# Side-chain replacements in an antibody Fv against a bacterial zinc transporter

A helical surface rich in alanine gives an antibody little to grip, and the lysines and glutamates beside it are costly to shield from water. A site on a bacterial zinc transporter posed this problem for a series of ranked Fv variants. All structures and outcomes described here were computed, and none was measured.

Target sequence: MSEKSTIEKLQILLPHWVEHNNNHEAEFSKWAEAAGQAGEKSLAELLNKAVASMAATDAILKEALKLVGGPGKEHHHHHHHGHDHDHDHHHN

Starting Fv: VH: EVQLVQSGAEVKKPGSSVKVSCKASGGSFGISVISWVRQAPGQGLEWMGAIIPGLDMTNYAQKFQGRVTITADESTSTAYMELSSLRSEDTAVYYCARLDFNGGYITYWGQGTLVTVSS VL: NFMLTQPHSVSESPGKTVTISCTRSSGSISKSYIQWYQQRPGSAPTTVIYEDSKRPSGVPDRFSGSIDSSSNSASLTISGLKTEDEADYYCQSLIITELYGVFGGGTKLTVL

Computed backbone of the complex, before any changes:
């Protein structure tokens, strides 16, 4: 059998990349809050800006996912990380 | 719950400026798109511009370039739209609209602010 | 840049189904997500469809959105029409990479 096409690979990778980014955003947000409480306002501001930049990147990746036809069938998951589940074919 | 509350109605003379505020609650203000949209009496919705507050990244429709300034203050979760050199055809209801990147990508609308430009 | 074209008005009887089109003038309708807004007289718009076909919580499932690549259009379909559905409806494309929005001209739905 042939390997998955580039498009099929991206249908799987794009949702995973967004999920990975969300994890970093959560960590950066926690440390931004901690930095602010420690009186480091400039550091907190930079960490919050990094969060905002990554969230905008996630929106762009979501637009890319639309161009490739939506998430792939082997995208399972995330059953737990939210109640979103979109999906039907995972399962997993 | 996401809510957007705008400043009250204003009556302005031609040639003056108006600044409308939009206070957001709920969600993450810095990671959203705040758009400004106007609607003249009996007309459709017209996109004016937008900001991503956490990035201070803005863009404006060409029709308004040079007259509109959109800003945001993250400490108060408030966006502002200032329109200068007002003319009678700027009479409209001005809306802010917010799309959160981490809130499901649903757009929520403010209640609108009537700006009347008359001599 | 592109325009989104909607019919100026549509009408249909209670209980029936209506479809409102939103046609993109250049470039593919499939390249960006389409939102649909309902605006009743004197009120702010509210979202009835986002991301082409998803409904916010509280929007009845008789509202549906779809994309037709062959006609380069999006459609809002309202089945089981009720008199409270009488409103203006707008489609919108918001392009995050450009931070740029385009509205259709709006469609007045009359329920007769």
């Amino acid at each position: 059998m042939s390997e998955k096409s580039t498009i099929e690979k991206l249908q799987i990778l794009l949702p995973h990349w967004v999920e990975h980014n969300n994890n970093h955003e959560a960590e950066f947000s926690k440390w931004a809050e901690a930095a602010g409480q420690a009186g480091e306002k400039s550091l907190a501001e930079l960490l919050n800006k990094a969060v905002a930049s990554m969230a905008a990147t996630d929106a762009i990746l979501k637009e890319a996912l639309k161009l490739v036809g939506g998430p792939g069938k082997e995208h399972h998951h995330h059953h737990h990380h939210g109640h979103d589940h979109d999906h039907d074919h995972h399962h997993n | 719950e996401v809510q957007l509350v705008q400043s009250g109605a204003e009556v302005k003379k031609p040639g003056s400026s108006v600044k409308v505020s939009c206070k957001a609650s709920g969600g993450s203000f810095g990671i959203s798109v705040i758009s400004w949209v106007r609607q003249a009496p009996g007309q459709g919705l017209e996109w004016m511009g937008a900001i991503i507050p956490g990035l201070d990244m803005t863009n404006y429709a060409q029709k308004f370039q040079g007259r509109v300034t959109i800003t945001a203050d993250e400490s108060t979760s408030t966006a502002y739209m200032e329109l200068s050199s007002l003319r009678s055809e700027d009479t409209a209801v001005y809306y802010c609209a917010r799309l959160d990147f981490n809130g499901g990508y649903i757009t929520y609308w403010g209640q609108g602010t009537l700006v009347t430009v008359s001599s | 840049n592109f325009m989104l074209t909607q019919p100026h008005s549509v009408s249909e009887s209670p209980g029936k189904t209506v479809t409102i089109s939103c046609t993109r003038s250049s470039g593919s309708i499939s390249k960006s997500y389409i939102q649909w807004y309902q605006q009743r007289p004197g009120s702010a718009p509210t979202t009835v469809i986002y991301e082409d076909s998803k409904r916010p919580s509280g929007v009845p499932d008789r509202f549906s959105g779809s994309i037709d690549s062959s006609s380069n259009s999006a459609s809002l379909t309202i089945s089981g029409l009720k008199t409270e559905d009488e409103a203006d409806y707008y489609c919108q494309s918001l392009i995050i990479t450009e931070l740029y929005g385009v509205f259709g001209g709006g469609t007045k739905l009359t329920v007769l």

Binder residues are labelled heavy or light and numbered sequentially along each chain. Each step was made from, and compared with, the best design up to that point, called the reference.

## Step 1: Threonine in place of light Glu51, serine in place of light Asp52

With these replacements applied, predicted binding was reduced. In the reference, both CDR-L2 carboxylates formed salt bridges, light Glu51 with target Lys62 and light Asp52 with target Lys66. The variant could not be placed reliably on the target. Lost charge pairing was a likely cause, although the two effects could not be separated.

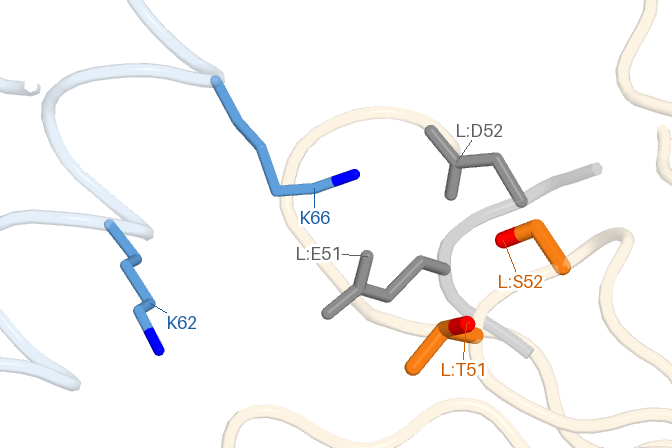
Light Thr51 and Ser52 in place of Glu51 and Asp52 near target Lys62 and Lys66, with old side chains gray, new ones orange and target residues blue. Only one of the repeated predictions is pictured each time, with dashes for its possible hydrogen bonds; only those that persist from model to model count as bonds in the text.

## Step 2: Methionine in place of light Ser30, valine in place of light Lys31

When introduced into CDR-L1, this pair had little effect on predicted binding. Light Met30 rested against target Lys66, which serine had only grazed, and light Ile29 gained a backbone hydrogen bond to the same lysine. Light Val31, however, lost most of the contact that lysine had made with target Leu67. Gain and loss may have cancelled, and neither replacement was kept.

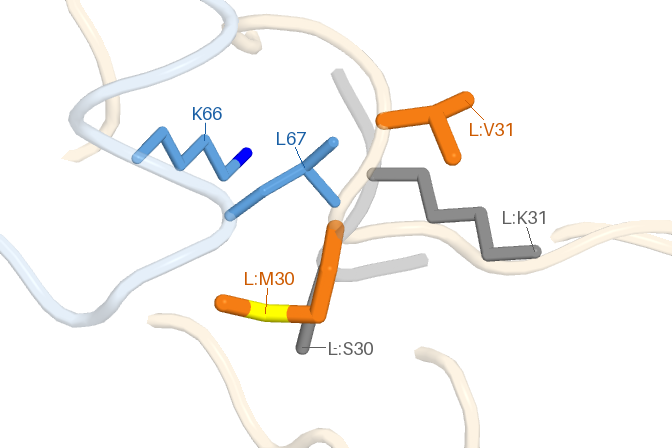
Light Met30 and Val31 in place of Ser30 and Lys31, with target Lys66 and Leu67.

## Step 3: Phenylalanine in place of heavy Ile31

The phenylalanine variant was predicted to bind worse. Heavy Ile31, in CDR-H1, had lain against target Val51, Ala52 and Ala55, whereas the variant gave no dependable binding geometry. The ring was probably too bulky for so close an approach to the helix.

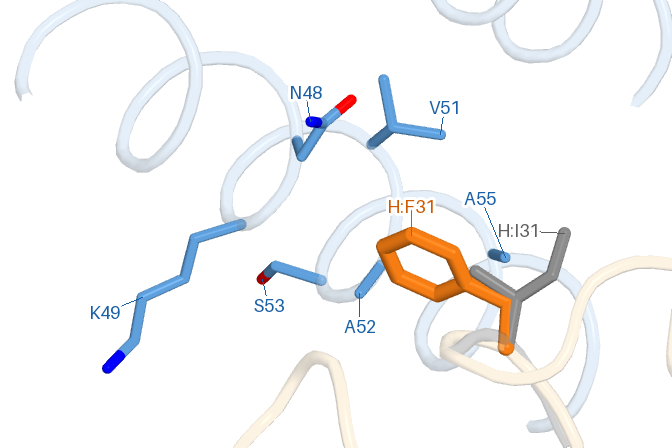
Heavy Phe31 in place of Ile31, overlaid on the reference pose, with target Val51, Ala52, Ala55 and their neighbours.

## Step 4: Leucine in place of heavy Tyr105, isoleucine in place of light Ser32

When both were introduced into the reference, modelled binding held steady. Heavy Tyr105, in CDR-H3, had packed against target Ala59 and Lys62, while leucine only brushed Lys62. Light Ile32 preserved the serine's hydrogen bond to target Lys66, as suited a bond made through the backbone. The reference was retained.

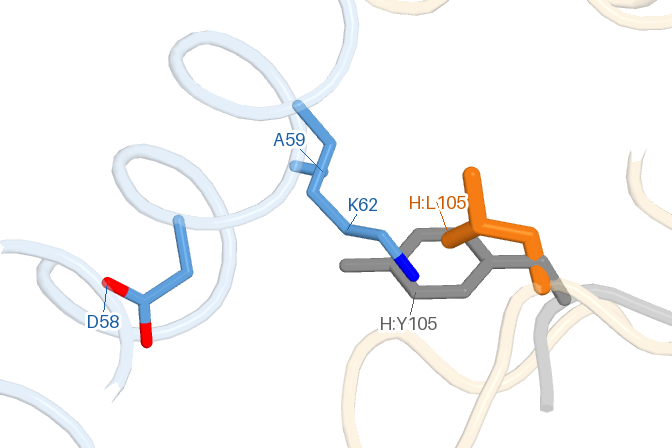
Heavy Leu105 in place of Tyr105, with target Asp58, Ala59 and Lys62.

## Step 5: Leucine in place of heavy Tyr105 alone

According to the prediction, this variant bound worse than the reference. Its position on the target was uncertain, perhaps because leucine could not match the ring's reach over target Ala59 and Lys62. Comparison with step 4 suggested that light Ile32 had compensated, but the contacts did not show how.

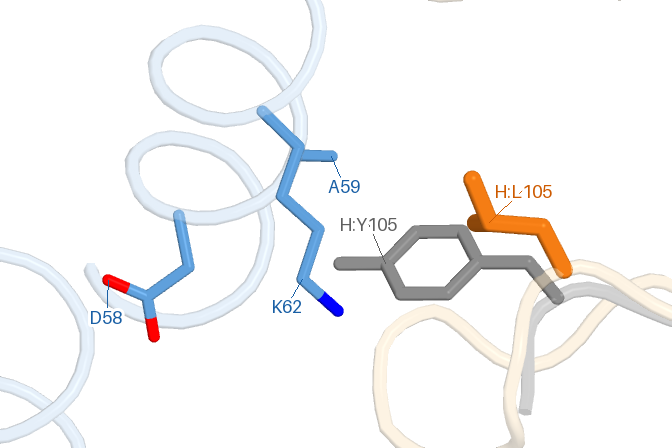
The single replacement of heavy Tyr105 by leucine, with target Asp58, Ala59 and Lys62.

## Step 6: Isoleucine in place of heavy Phe101, tyrosine in place of light Ser32

With this pair applied, computed binding was weakened. Heavy Phe101, in CDR-H3, had covered target Ala55, Ala56 and Ala59, and light Ser32 had made its backbone bond to target Lys66. No trustworthy complex emerged, so either the branched isoleucine or the large tyrosine could have been responsible.

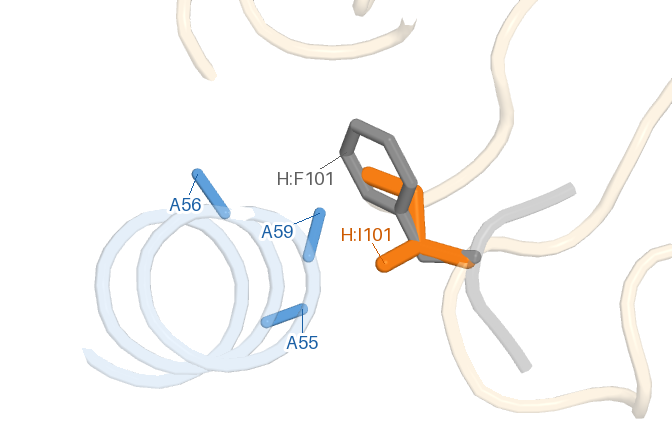
Heavy Ile101 in place of Phe101, with target Ala55, Ala56 and Ala59.

## Step 7: Glutamine in place of light Asp52

Introduced alone, glutamine severely impaired predicted binding. The neutral amide could not reproduce the aspartate's salt bridge to target Lys66, and the Fv had no well-defined placement. This isolated replacement pointed to light Asp52 as an anchor.

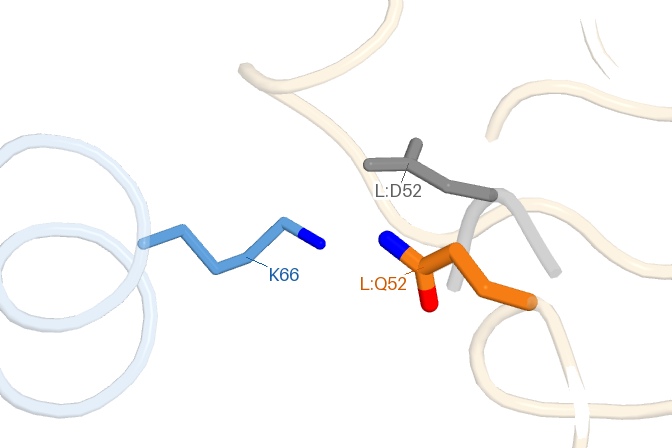
Light Gln52 in place of Asp52, with target Lys66.

## Step 8: Methionine in place of heavy Leu55, glutamate in place of light Asp52

This variant was expected to bind worse. Heavy Leu55, in CDR-H2, had sat against target Ala52 and Ser53, but the new contacts could not be assigned with confidence. Glutamate preserved the charge that had paired with target Lys66, so its extra length, the flexibility of methionine, or both may have spoiled the fit.

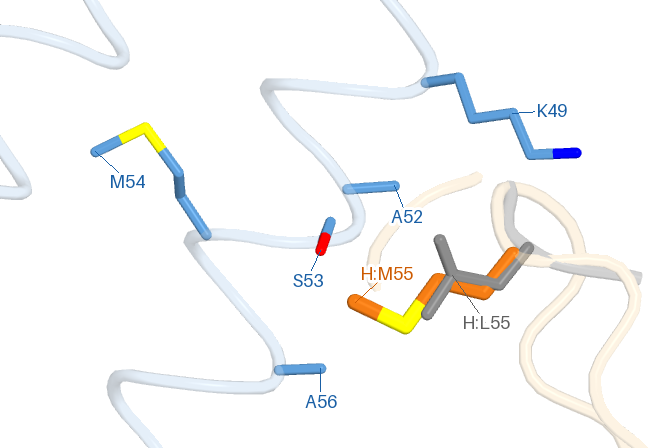
Heavy Met55 in place of Leu55, overlaid on the reference pose, with target Ala52, Ser53 and their neighbours.

## Step 9: Tyrosine in place of light Ser30, tryptophan in place of light Glu51

When these aromatics entered the reference, predicted binding declined sharply. Light Ser30 had skimmed target Lys66 and Leu67, and light Glu51 had paired with target Lys62. The variant's binding mode was unresolved. Crowding and loss of charge were both plausible causes, but neither replacement was isolated.

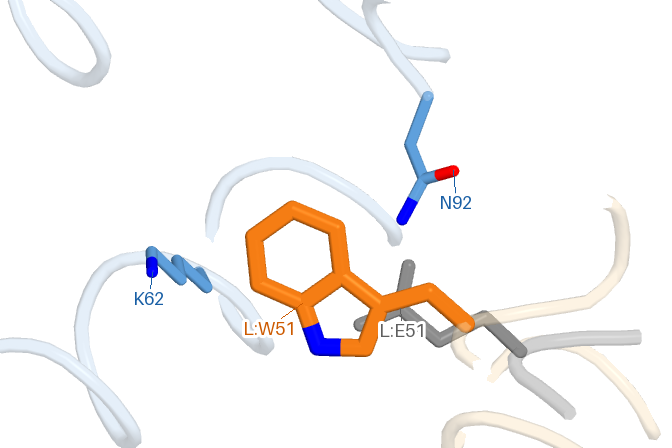
Light Trp51 in place of Glu51, with target Lys62 and Asn92.

## Step 10: Valine in place of heavy Gly54, aspartate in place of light Tyr33

According to the prediction, this variant bound far worse than the reference. Light Tyr33 had packed against target Lys62 and Lys66 and hydrogen-bonded to the Lys62 backbone, while heavy Gly54 had only faint contact with target Lys49 and Ala52. No convincing arrangement was found for the variant. A short carboxylate probably could not stand in for the ring, even beside lysines, though valine may also have strained CDR-H2.

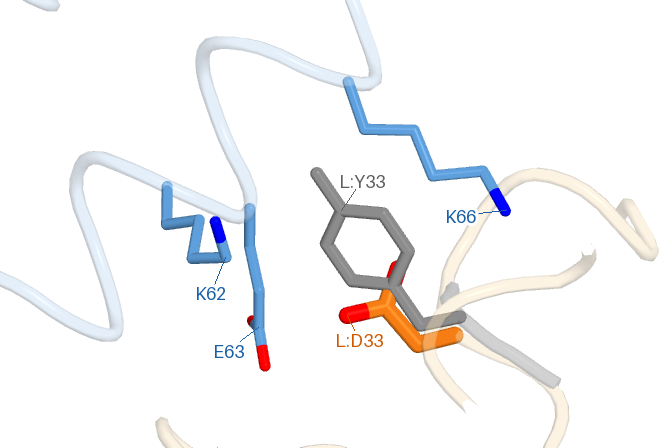
Light Asp33 in place of Tyr33, overlaid on the reference pose, with target Lys62, Glu63 and Lys66.

## Step 11: Threonine in place of heavy Ile31, leucine in place of heavy Phe101

With both applied, predicted binding was enhanced, and the variant became the reference. Each smaller side chain covered less of the target: heavy Thr31 kept Val51 and Ala55, and heavy Leu101 kept only Ala55. Elsewhere, heavy Asn102 gained a hydrogen bond to target Glu25, and light Thr97 packed against target Glu63. Heavy Tyr105 left target Ala59, while target Lys62 lost both its salt bridge with light Glu51 and its unfavorable proximity to light Lys54. Reduced bulk may have let the Fv settle differently, but neither replacement could be credited alone.

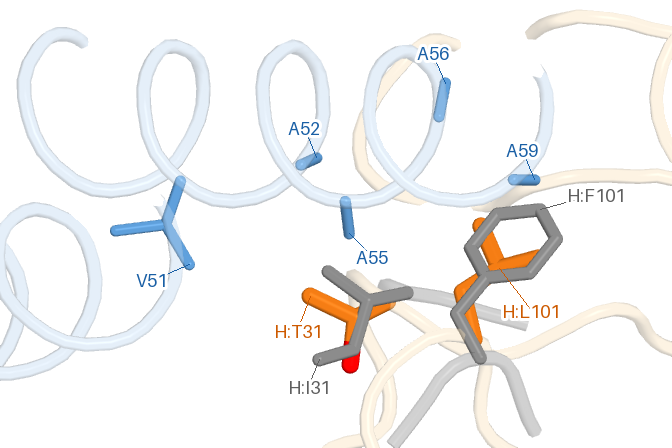
Heavy Thr31 and Leu101 in place of Ile31 and Phe101, with target Val51, Ala52, Ala55, Ala56 and Ala59.

## Step 12: Serine in place of light Thr97

When introduced into CDR-L3, serine improved predicted binding and was carried forward. It kept the threonine's contact with target Ile60 and hydrogen bond to target Glu63, and exchanged packing against Glu63 for a backbone hydrogen bond. Heavy Leu101 reached target Ala56, and the light Glu51 salt bridge returned. Removing a methyl group apparently let the loop sit more favorably.

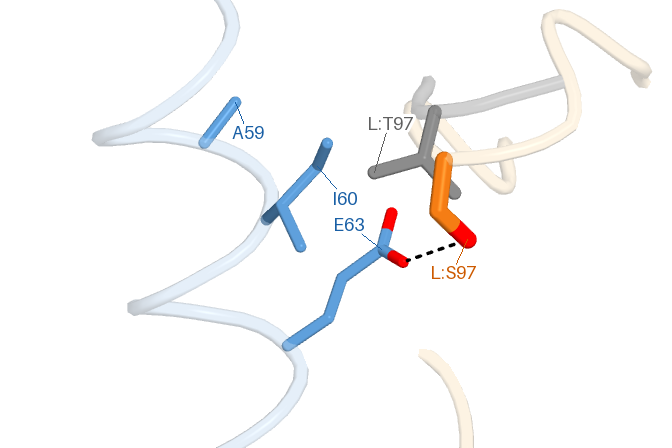
Light Ser97 in place of Thr97, with target Ala59, Ile60 and Glu63.

## Step 13: Threonine in place of light Ser32

The threonine variant was predicted to bind about the same and was not adopted. The backbone hydrogen bond to target Lys66 persisted, as it had with isoleucine, and the added methyl group found no new partner.

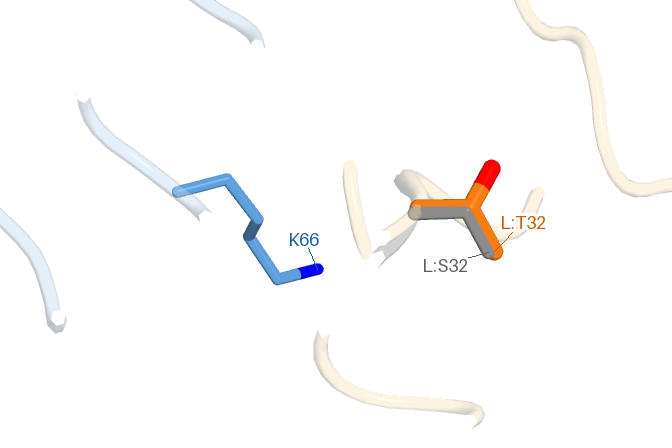
Light Thr32 in place of Ser32, with target Lys66.

## Step 14: Glutamine in place of light Glu51, arginine in place of light Ser97

When these were introduced into the reference, modelled binding fell steeply. Light Gln51 lost the salt bridge to target Lys62 and made no lasting contact. Light Arg97 kept the backbone bond to target Glu63 and formed a salt bridge with it, but gave up the serine's other hydrogen bond and its contact with target Ile60. Since step 11 had improved without the light Glu51 bridge, that loss alone seemed an incomplete explanation.

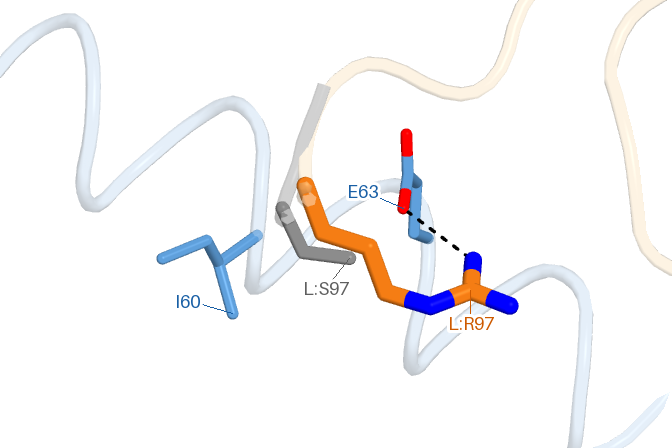
Light Arg97 in place of Ser97, with target Ile60 and Glu63.

## Step 15: Arginine in place of heavy Asn102, lysine in place of light Ile95

According to the prediction, this variant bound better than the reference, and both replacements were kept. Heavy Asn102 had by then only marginal contact with target Glu25, Val51 and Ala55. Arginine formed a salt bridge with Glu25, packed against Glu25 and Ala55, and hydrogen-bonded to the backbone of target Asn22. Light Lys95 formed a salt bridge with target Glu63, which isoleucine had scarcely reached. Together these gains appeared to outweigh losses at target Lys62, namely packing by heavy Tyr105 and light Tyr33 and the bridge from light Glu51.

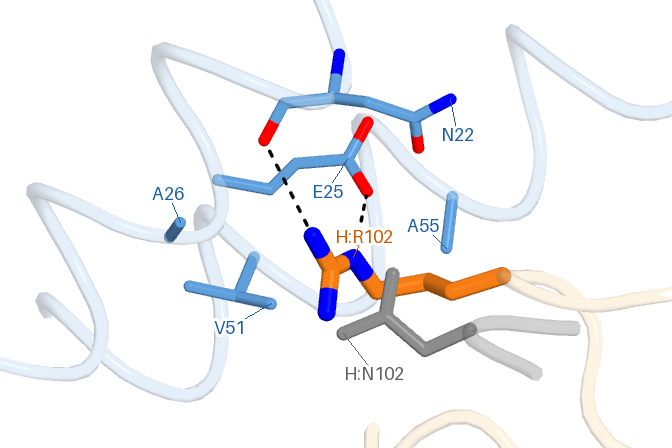
Heavy Arg102 in place of Asn102, with target Asn22, Glu25, Ala26, Val51 and Ala55.

## The resulting design and the preferences of the site

The best design came from step 15 and carried heavy Thr31, Leu101 and Arg102 with light Lys95 and Ser97. It was predicted to bind far better than the starting Fv, through a confidently modelled interface.

Final Fv: VH: EVQLVQSGAEVKKPGSSVKVSCKASGGSFGTSVISWVRQAPGQGLEWMGAIIPGLDMTNYAQKFQGRVTITADESTSTAYMELSSLRSEDTAVYYCARLDLRGGYITYWGQGTLVTVSS VL: NFMLTQPHSVSESPGKTVTISCTRSSGSISKSYIQWYQQRPGSAPTTVIYEDSKRPSGVPDRFSGSIDSSSNSASLTISGLKTEDEADYYCQSLKISELYGVFGGGTKLTVL

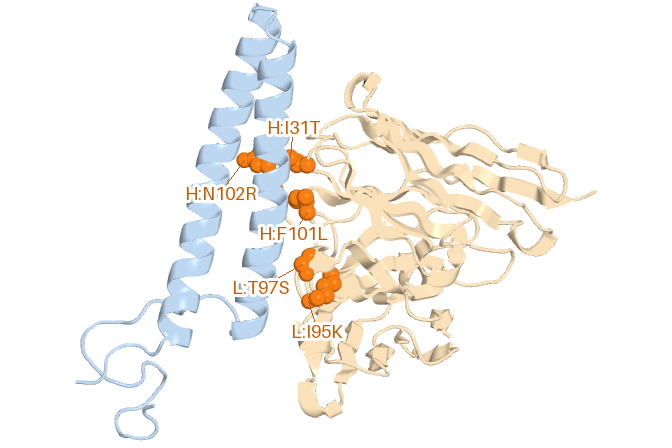
The final complex, with the target pale blue, the binder pale orange and side chains that differ from the start as orange spheres.

Over the alanine-rich stretch from target Val51 to Ala59, the predictions favored moderately sized side chains: heavy Thr31 and Leu101, introduced together, alongside the original heavy Leu55 and light Ile96. Around it they favored complementary charges, most clearly light Asp52 against target Lys66 and, as a pair, heavy Arg102 against target Glu25 and light Lys95 against target Glu63. A small hydroxyl side chain suited light position 97. Light Tyr33 supplied packing and a hydrogen bond, while light position 32 bonded through its backbone and tolerated threonine.

The predictions disfavored phenylalanine at heavy position 31, a neutral amide at light position 52 and, in the starting Fv, leucine alone in place of heavy Tyr105. Variants lacking light Glu51 or Tyr33 also fared poorly, though always with a second replacement. An added salt bridge did not guarantee better predicted binding: the favored basic residues went where the old side chains had made little contact.